Scientist: The target is an acetyltransferase from Streptomyces, with the sequence MVGHIAVNSPQPEEEVARLWRETSGDDDSHIGVLARLFVAREARKASVGKLLMEAATAFARERHLRLVLEVLTKDAAAIRLYERLGWQRIGEAVHTFGGKQVDAVCFVAPA

The starting minibinder is MKIFALYKWENKDKKGILEMVSFFVVPKKEKKSPRKIMREFIKENYGEDEFKKSKNYELIKLQ

Backbone model:
């Protein structure tokens, strides 16, 4: 496996789903959360990230889902990919892992 | 590249609620079967309890 992404139902603790509900008035039945994006180093030149995002987007359209995601602010490559694909920043989140704060950016898929 | 959708159904008969979908990519020359790759992924990323529910998963080749 050289690449993976998941589409999950929103969880109560997920900040990106809350931000999108507050912005749009959508309920959880119309929200999909992208998670666990992985692209192997040896596959980066093969546009694997774009292929994964396209597959997730097609699935979401068939199911009438608006896709959202969180990405760590340090993950410049992923942020650049989302921006190239027309995803829009809708806010920020802060997470705590082992007593350490980690900043994340929240995105929504283009309409 | 080969791309697959991995659907997780609520029940093993694949009716009712679709709980989650994953998409994954493998090289065309990959020797492992798609189902072996799927089972290893479920165990590594979702744990032993999800691995025991492997009959609730449906694998679909997209390209």
């Amino acid at each position: 496996m050289v690449g993976h992404i998941a589409v999950n139902s929103p969880q109560p603790e997920e900040e990106v789903a809350r931000l999108w509900r507050e912005t749009s008035g959508d309920d959880d039945s119309h929200i999909g959360v992208l998670a666990r994006l992985f692209v192997a180093r040896e596959a980066r030149k093969a546009s694997v990230g774009k292929l994964l995002m396209e597959a997730a987007t097609a699935f979401a359209r068939e199911r009438h889902l608006r896709l959202v995601l969180e990405v760590l602010t340090k993950d410049a490559a992923a942020i650049r990919l989302y921006e190239r694909l027309g995803w829009q920043r809708i806010g920020e989140a802060v997470h705590t892992f082992g007593g350490k704060q980690v900043d994340a950016v929240c995105f929504v898929a283009p309409a | 590249m080969k791309i697959f959708a991995l659907y997780k159904w609520e029940n093993k008969d694949k009716k009712g609620i679709l709980e989650m979908v994953s998409f994954f990519v493998v090289p065309k020359k990959e020797k492992k079967s798609p189902r072996k790759i799927m089972r290893e992924f479920i165990k590594e990323n979702y744990g032993e309890d999800e691995f025991k529910k492997s009959k609730n998963y449906e694998l679909i080749k997209l390209q």

All structures and binding outcomes discussed here are computed predictions, not measurements.

The first variant is F24E. What does that binder phenylalanine touch?

Colleague: It sits on the binder's second strand, against target M1 and H4. With the substitution, computed binding goes down sharply. Glutamate keeps M1 but loses H4, and binder V26 also loses target M1. A charged side chain probably cannot replace the ring's broad packing surface.

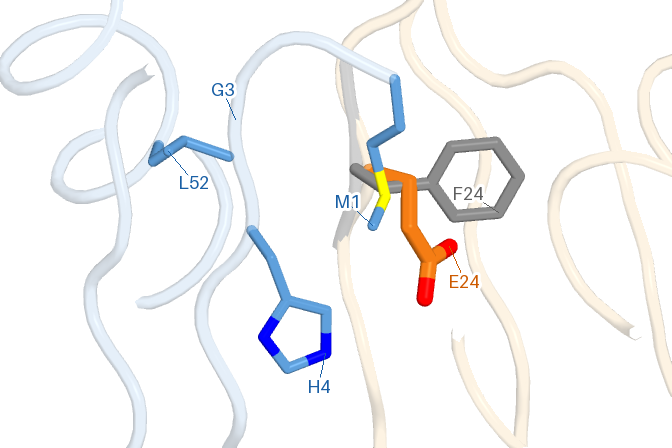
F24E beside target M1, G3, H4 and L52, with the old side chain gray, the new one orange and target residues blue. In every panel, a dashed line is a polar contact in that particular model; the text follows the consensus of the predictions, so the two can differ.

Scientist: What about V26W/F41V, again on the starting design?

Colleague: V26, on the second strand, touches target M1, while F41, on the binder's first helix, touches both M1 and H4. The predicted effect is negative. Tryptophan still meets target M1, but the new valine only grazes it and misses H4. Lost aromatic packing at 41 is a plausible cause, though neither substitution is tested alone.

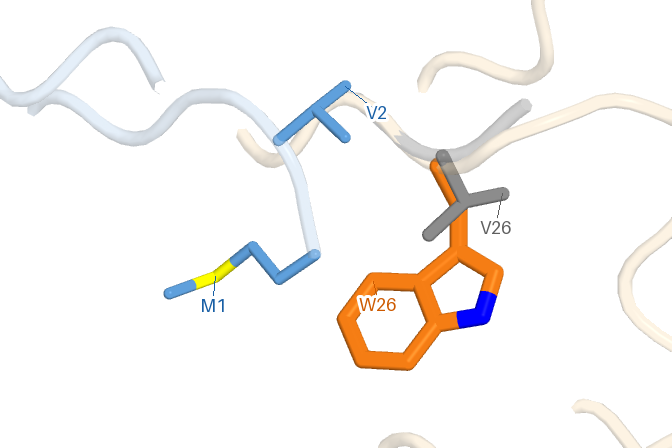
V26W with target M1 and V2.

Scientist: And L18P, in the loop before the second strand?

Colleague: L18 rests against target F59. Proline is predicted to be neutral, so the starting design remains the running best. The F59 contact survives, which may explain the tolerance, although binder V26 loses target M1.

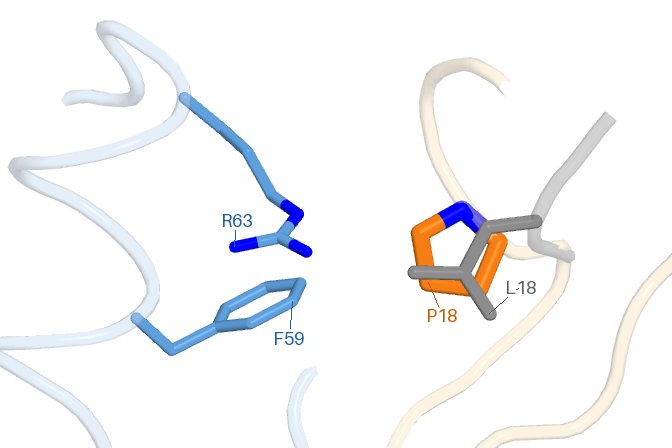
L18P near target F59 and R63.

Scientist: How does S22D/V25M fare?

Colleague: Both are on the second strand. S22 lies against target H4 and hydrogen-bonds to it. V25 pairs its backbone with target V2 and G3, and its side chain meets V2, V48 and L52. Computed binding stays about level, and the pair is not kept. Aspartate loses H4 and only brushes I5 and A6. Methionine retains the backbone bonds and trades V2 packing for L51. The substitutions could each be harmless or could offset one another.

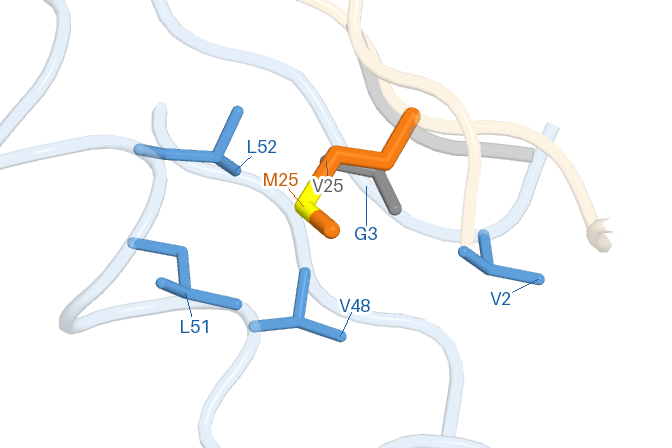
V25M among target V2, G3, V48, L51 and L52.

Scientist: What happens with F23I/V25L?

Colleague: F23, on the same strand as V25, bonds to the backbone of target I5 and lays its ring against I5 and helix residues A55, A56 and F59. This variant is predicted to be deleterious. Isoleucine falls short of F59, while leucine gains L51 but stops packing against V2 and V48. Neighboring contacts shift too, with binder L18 also leaving F59. Poorer coverage of this hydrophobic surface may be responsible.

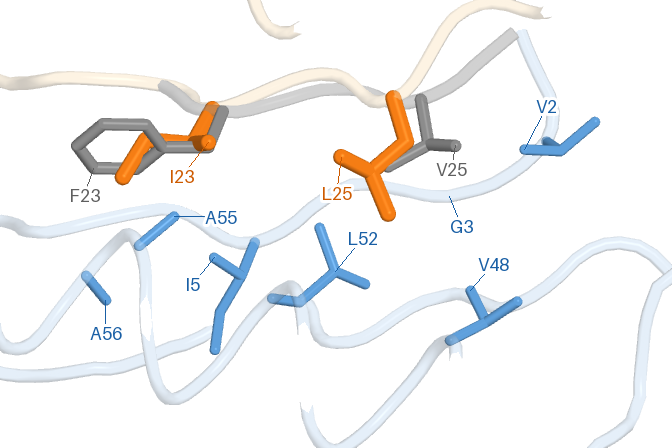
F23I/V25L with target V2, G3, I5, V48, L52, A55 and A56.

Scientist: And F23V by itself?

Colleague: That replaces the same ring spanning target I5 and the helix, and computed binding goes down. Valine keeps the backbone bond and touches L52 and A55, but no longer packs against I5, A56 or F59. It appears too small for the space.

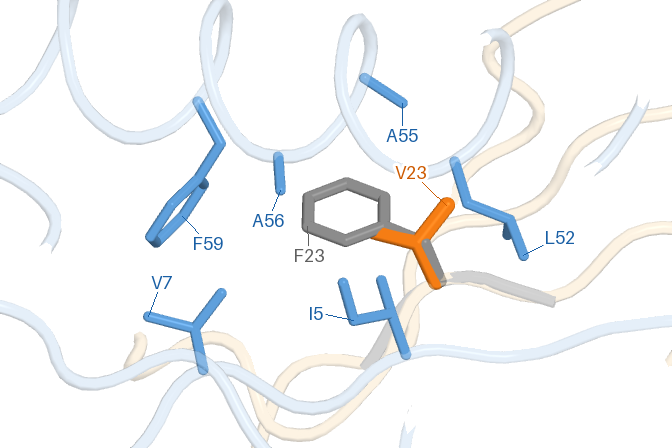
F23V with target I5, V7, L52, A55, A56 and F59.

Scientist: What does Q63M do at the binder's C-terminus?

Colleague: Q63 ends the third strand and only grazes target L51. The predicted effect is positive, and Q63M joins the running best. Methionine has no stable target contact. Elsewhere, binder W9 meets target R63, binder M38 meets target H4, and binder E19 pairs its backbone with target S9. The benefit may be indirect, as contacts at position 63 do not explain it.

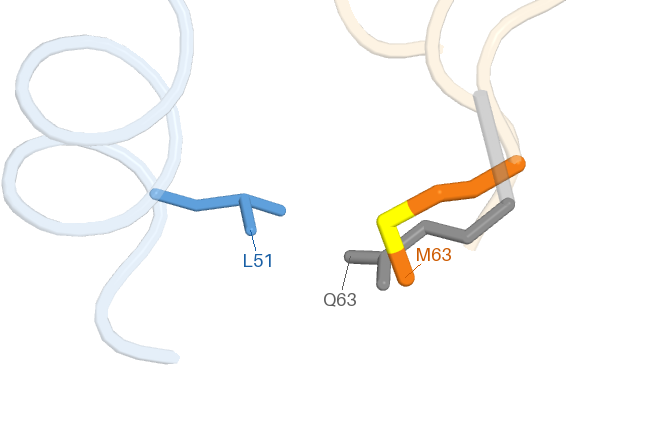
Q63M near target L51.

Scientist: On that background, what about P27R/F41I?

Colleague: P27, in the loop after the second strand, touches target V2, and F41 now touches target M1, H4 and F38. Computed binding goes down. Arginine keeps V2 and bonds to the backbone of target E42, but isoleucine retains only H4. The contacts that arrived with Q63M also disappear. The new hydrogen bonding apparently cannot make up for these losses.

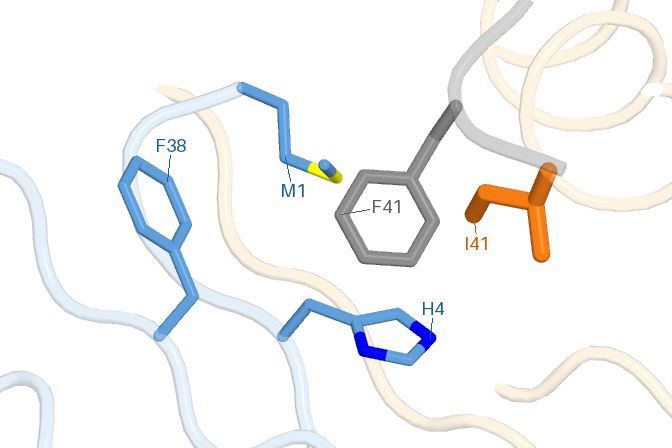
F41I with target M1, H4 and F38.

Scientist: How about I17P/V25A?

Colleague: Loop residue I17 has no lasting target contact here, whereas V25 nestles among target V2, V48 and L52. The pair is predicted to be deleterious. Proline makes no lasting contact either, and alanine keeps the backbone bonds but loses all of valine's packing. That suggests strand pairing needs side-chain support, although proline could also contribute.

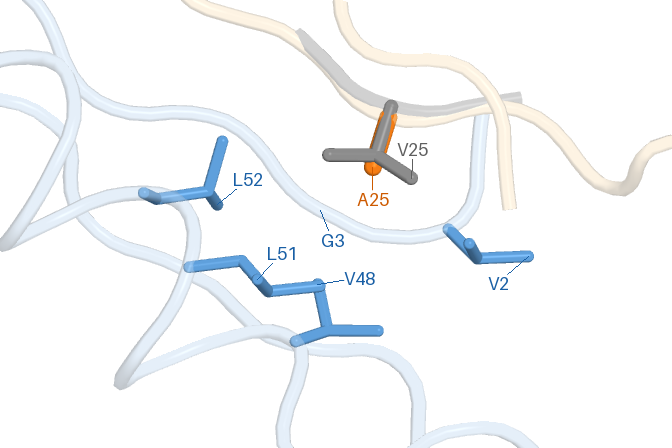
V25A with target V2, G3, V48, L51 and L52.

Scientist: And V25A/Y46F?

Colleague: This pairs the same valine substitution with one in the first helix, where Y46 leans on target R36. The predicted effect is negative. Phenylalanine still touches R36, but alanine again loses its packing, and binder I3, W9 and N45 lose contacts with target L51, R63 and R36, respectively. V25A is the shared suspect, though it is not isolated.

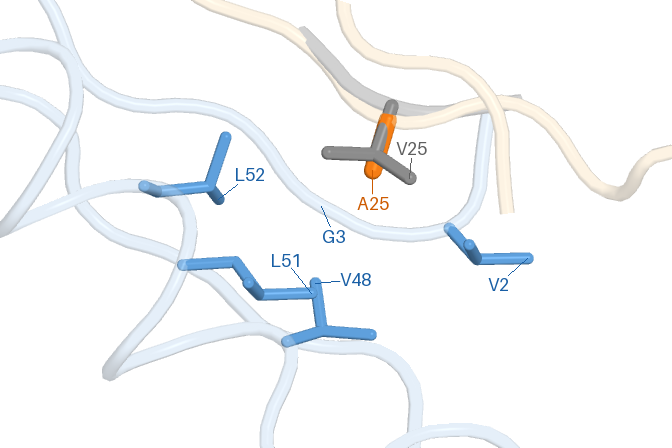
V25A facing target V2, G3, V48, L51 and L52.

Scientist: What comes of L18P/E19L?

Colleague: L18 touches target F59 and now makes a backbone hydrogen bond to S9. E19, at the start of the second strand, pairs with the S9 backbone. The variant is predicted to be beneficial, and both substitutions join Q63M in the running best. Those contacts all persist. Binder G16 now bonds to target R63 and binder I17 packs against target R63 and L65, while binder W9 leaves R63. The pair may settle the loop against the target. L18P alone is neutral on the starting design, so the gain could come from E19L or the combination.

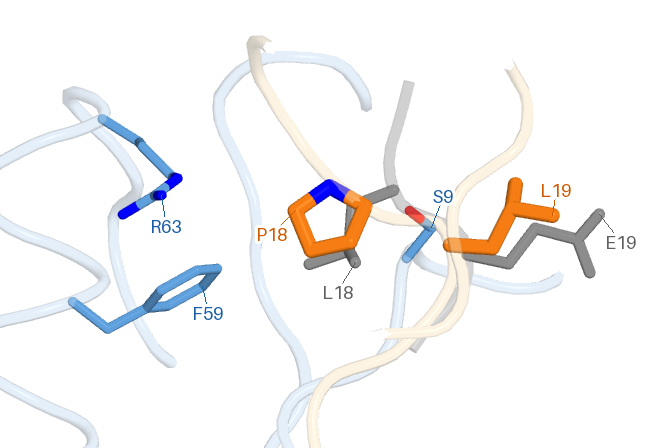
L18P/E19L with target S9, F59 and R63.

Scientist: From there, what does I17T/F23V do?

Colleague: I17 now lies against target R63 and L65, and F23 still covers I5, A55, A56 and F59. Computed binding goes down steeply. Threonine only skims R63, valine misses A56 and F59, and binder G16 and P18 lose their hydrogen bonds to the target. Shrinking both side chains probably loosens loop and strand together.

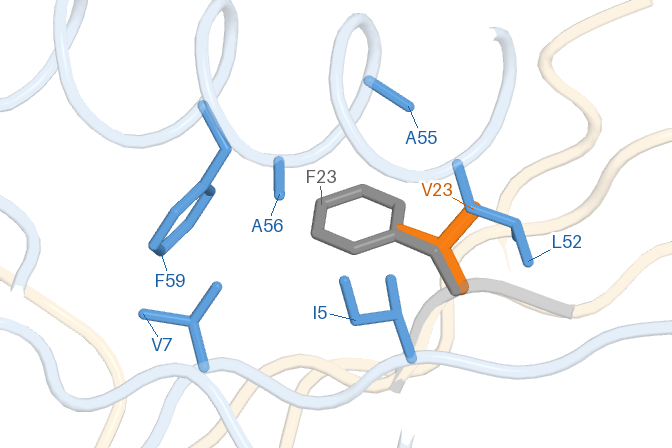
F23V among target I5, V7, L52, A55, A56 and F59.

Scientist: What about V25I?

Colleague: V25 still packs against target V2, V48 and L52. The predicted effect is strongly negative. Isoleucine keeps every valine contact and adds L51, so local contacts do not explain the drop. Farther away, binder G16 and I17 lose target R63, and binder V21 stops packing against target V7. The new shape may shift how the strand sits. Size alone seems insufficient, since methionine is tolerated here alongside S22D.

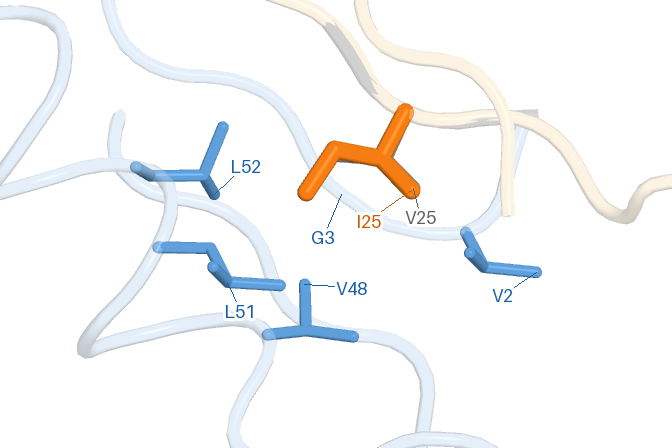
V25I with target V2, G3, V48, L51 and L52.

Scientist: And F23G/P27E?

Colleague: F23 bridges target I5 and the helix, while P27 touches V2. This variant is predicted to be highly deleterious. Glutamate keeps V2, but glycine retains only the backbone bond to I5, and contacts along the binder's first strand rearrange. Removing the ring likely leaves a cavity, and glycine's flexibility may also destabilize the strand.

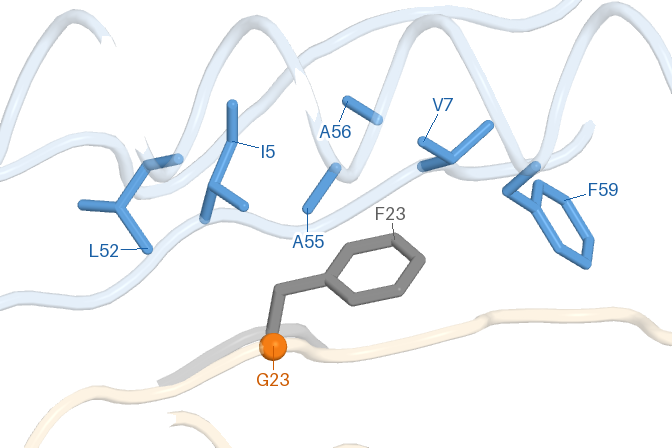
F23G with target I5, V7, L52, A55, A56 and F59.

Scientist: How does K61N fare?

Colleague: K61, on the third strand, has no persistent target contact. The substitution is predicted to be neutral and is not carried forward. Asparagine makes no such contact either, consistent with a position outside the interface.

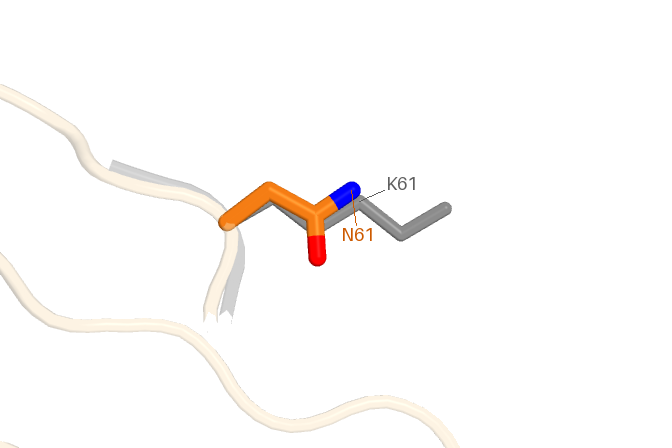
K61N, with no target residue close enough to be drawn.

Scientist: What happens with V21I?

Colleague: V21, on the second strand, pairs with the backbone of target V7 and packs against V7 and F59. Computed binding goes down by a large margin. Isoleucine preserves those contacts, but hydrogen bonds vanish from binder G16 to target R63 and from binder P18 and L19 to target S9. The extra carbon may nudge the adjoining loop out of place.

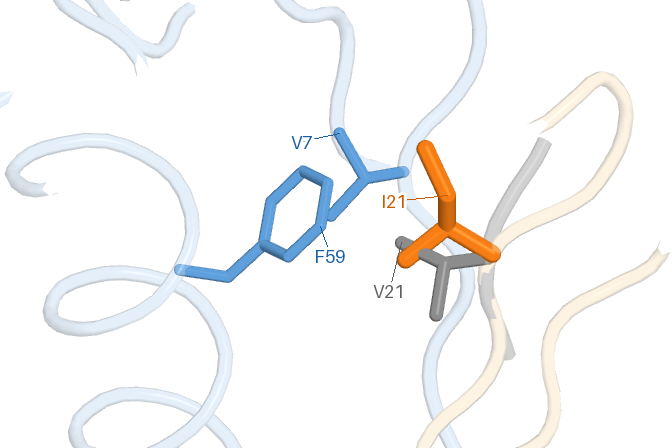
V21I beside target V7 and F59.

Scientist: And I17P/M20S?

Colleague: I17 rests on target R63 and L65, while M20, on the second strand, only brushes V7 and N8. The predicted effect is negative, and large. Serine gains packing and a hydrogen bond with N8, but proline loses both of isoleucine's contacts. Binder G16 also loses its bond to R63, and binder P18 and V21 stop packing against F59 and V7, respectively. Disruption of the loop probably outweighs the new bonding.

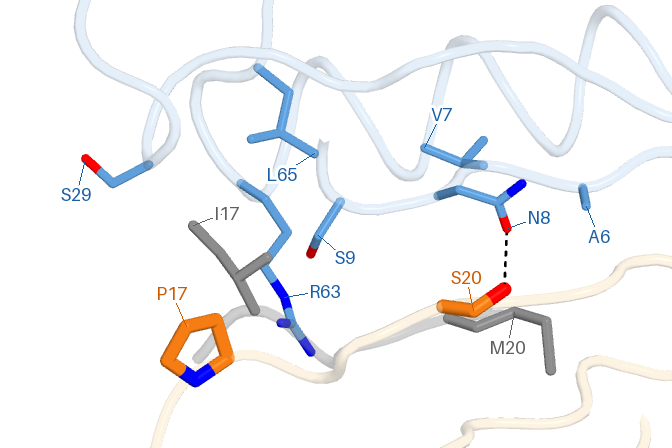
I17P/M20S with target A6, V7, N8, S9, S29, R63 and L65.

Scientist: Which design is best overall?

Colleague: It is L18P/E19L/Q63M, with computed binding far above the start and a confidently predicted interface. Its sequence is MKIFALYKWENKDKKGIPLMVSFFVVPKKEKKSPRKIMREFIKENYGEDEFKKSKNYELIKLM

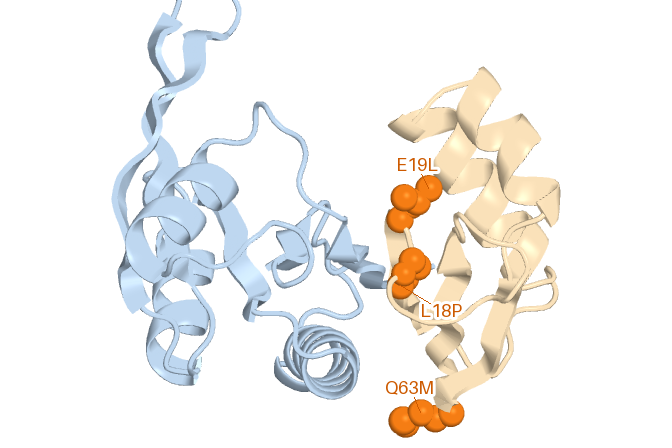
The final complex, with the target pale blue, the binder pale orange and side chains that differ from the start as orange spheres.

Scientist: So what does this target want from a binder?

Colleague: The predictions favor a strand that pairs with the target's N-terminal segment, with binder positions 19, 21, 23 and 25 bonding to the backbones of target S9, V7, I5, and V2 and G3, respectively. Well-fitted hydrophobic side chains accompany that pairing: phenylalanine at 23 to reach target A55, A56 and F59, and valines at 21 and 25. Binder F24 and probably F41 are best kept aromatic over target M1 and H4. The favored loop combines I17, P18 and L19, with I17 against target R63 and L65, and methionine at binder position 63 seems to help indirectly.

The predictions argue against shrinking F23, putting glutamate at 24, or using isoleucine at 21 or 25. Variants that include alanine at 25, a smaller residue at 41 or a replacement for I17 also lose computed binding, though always with a second substitution. Even a conservative change that keeps its own contacts can cost contacts elsewhere along the interface.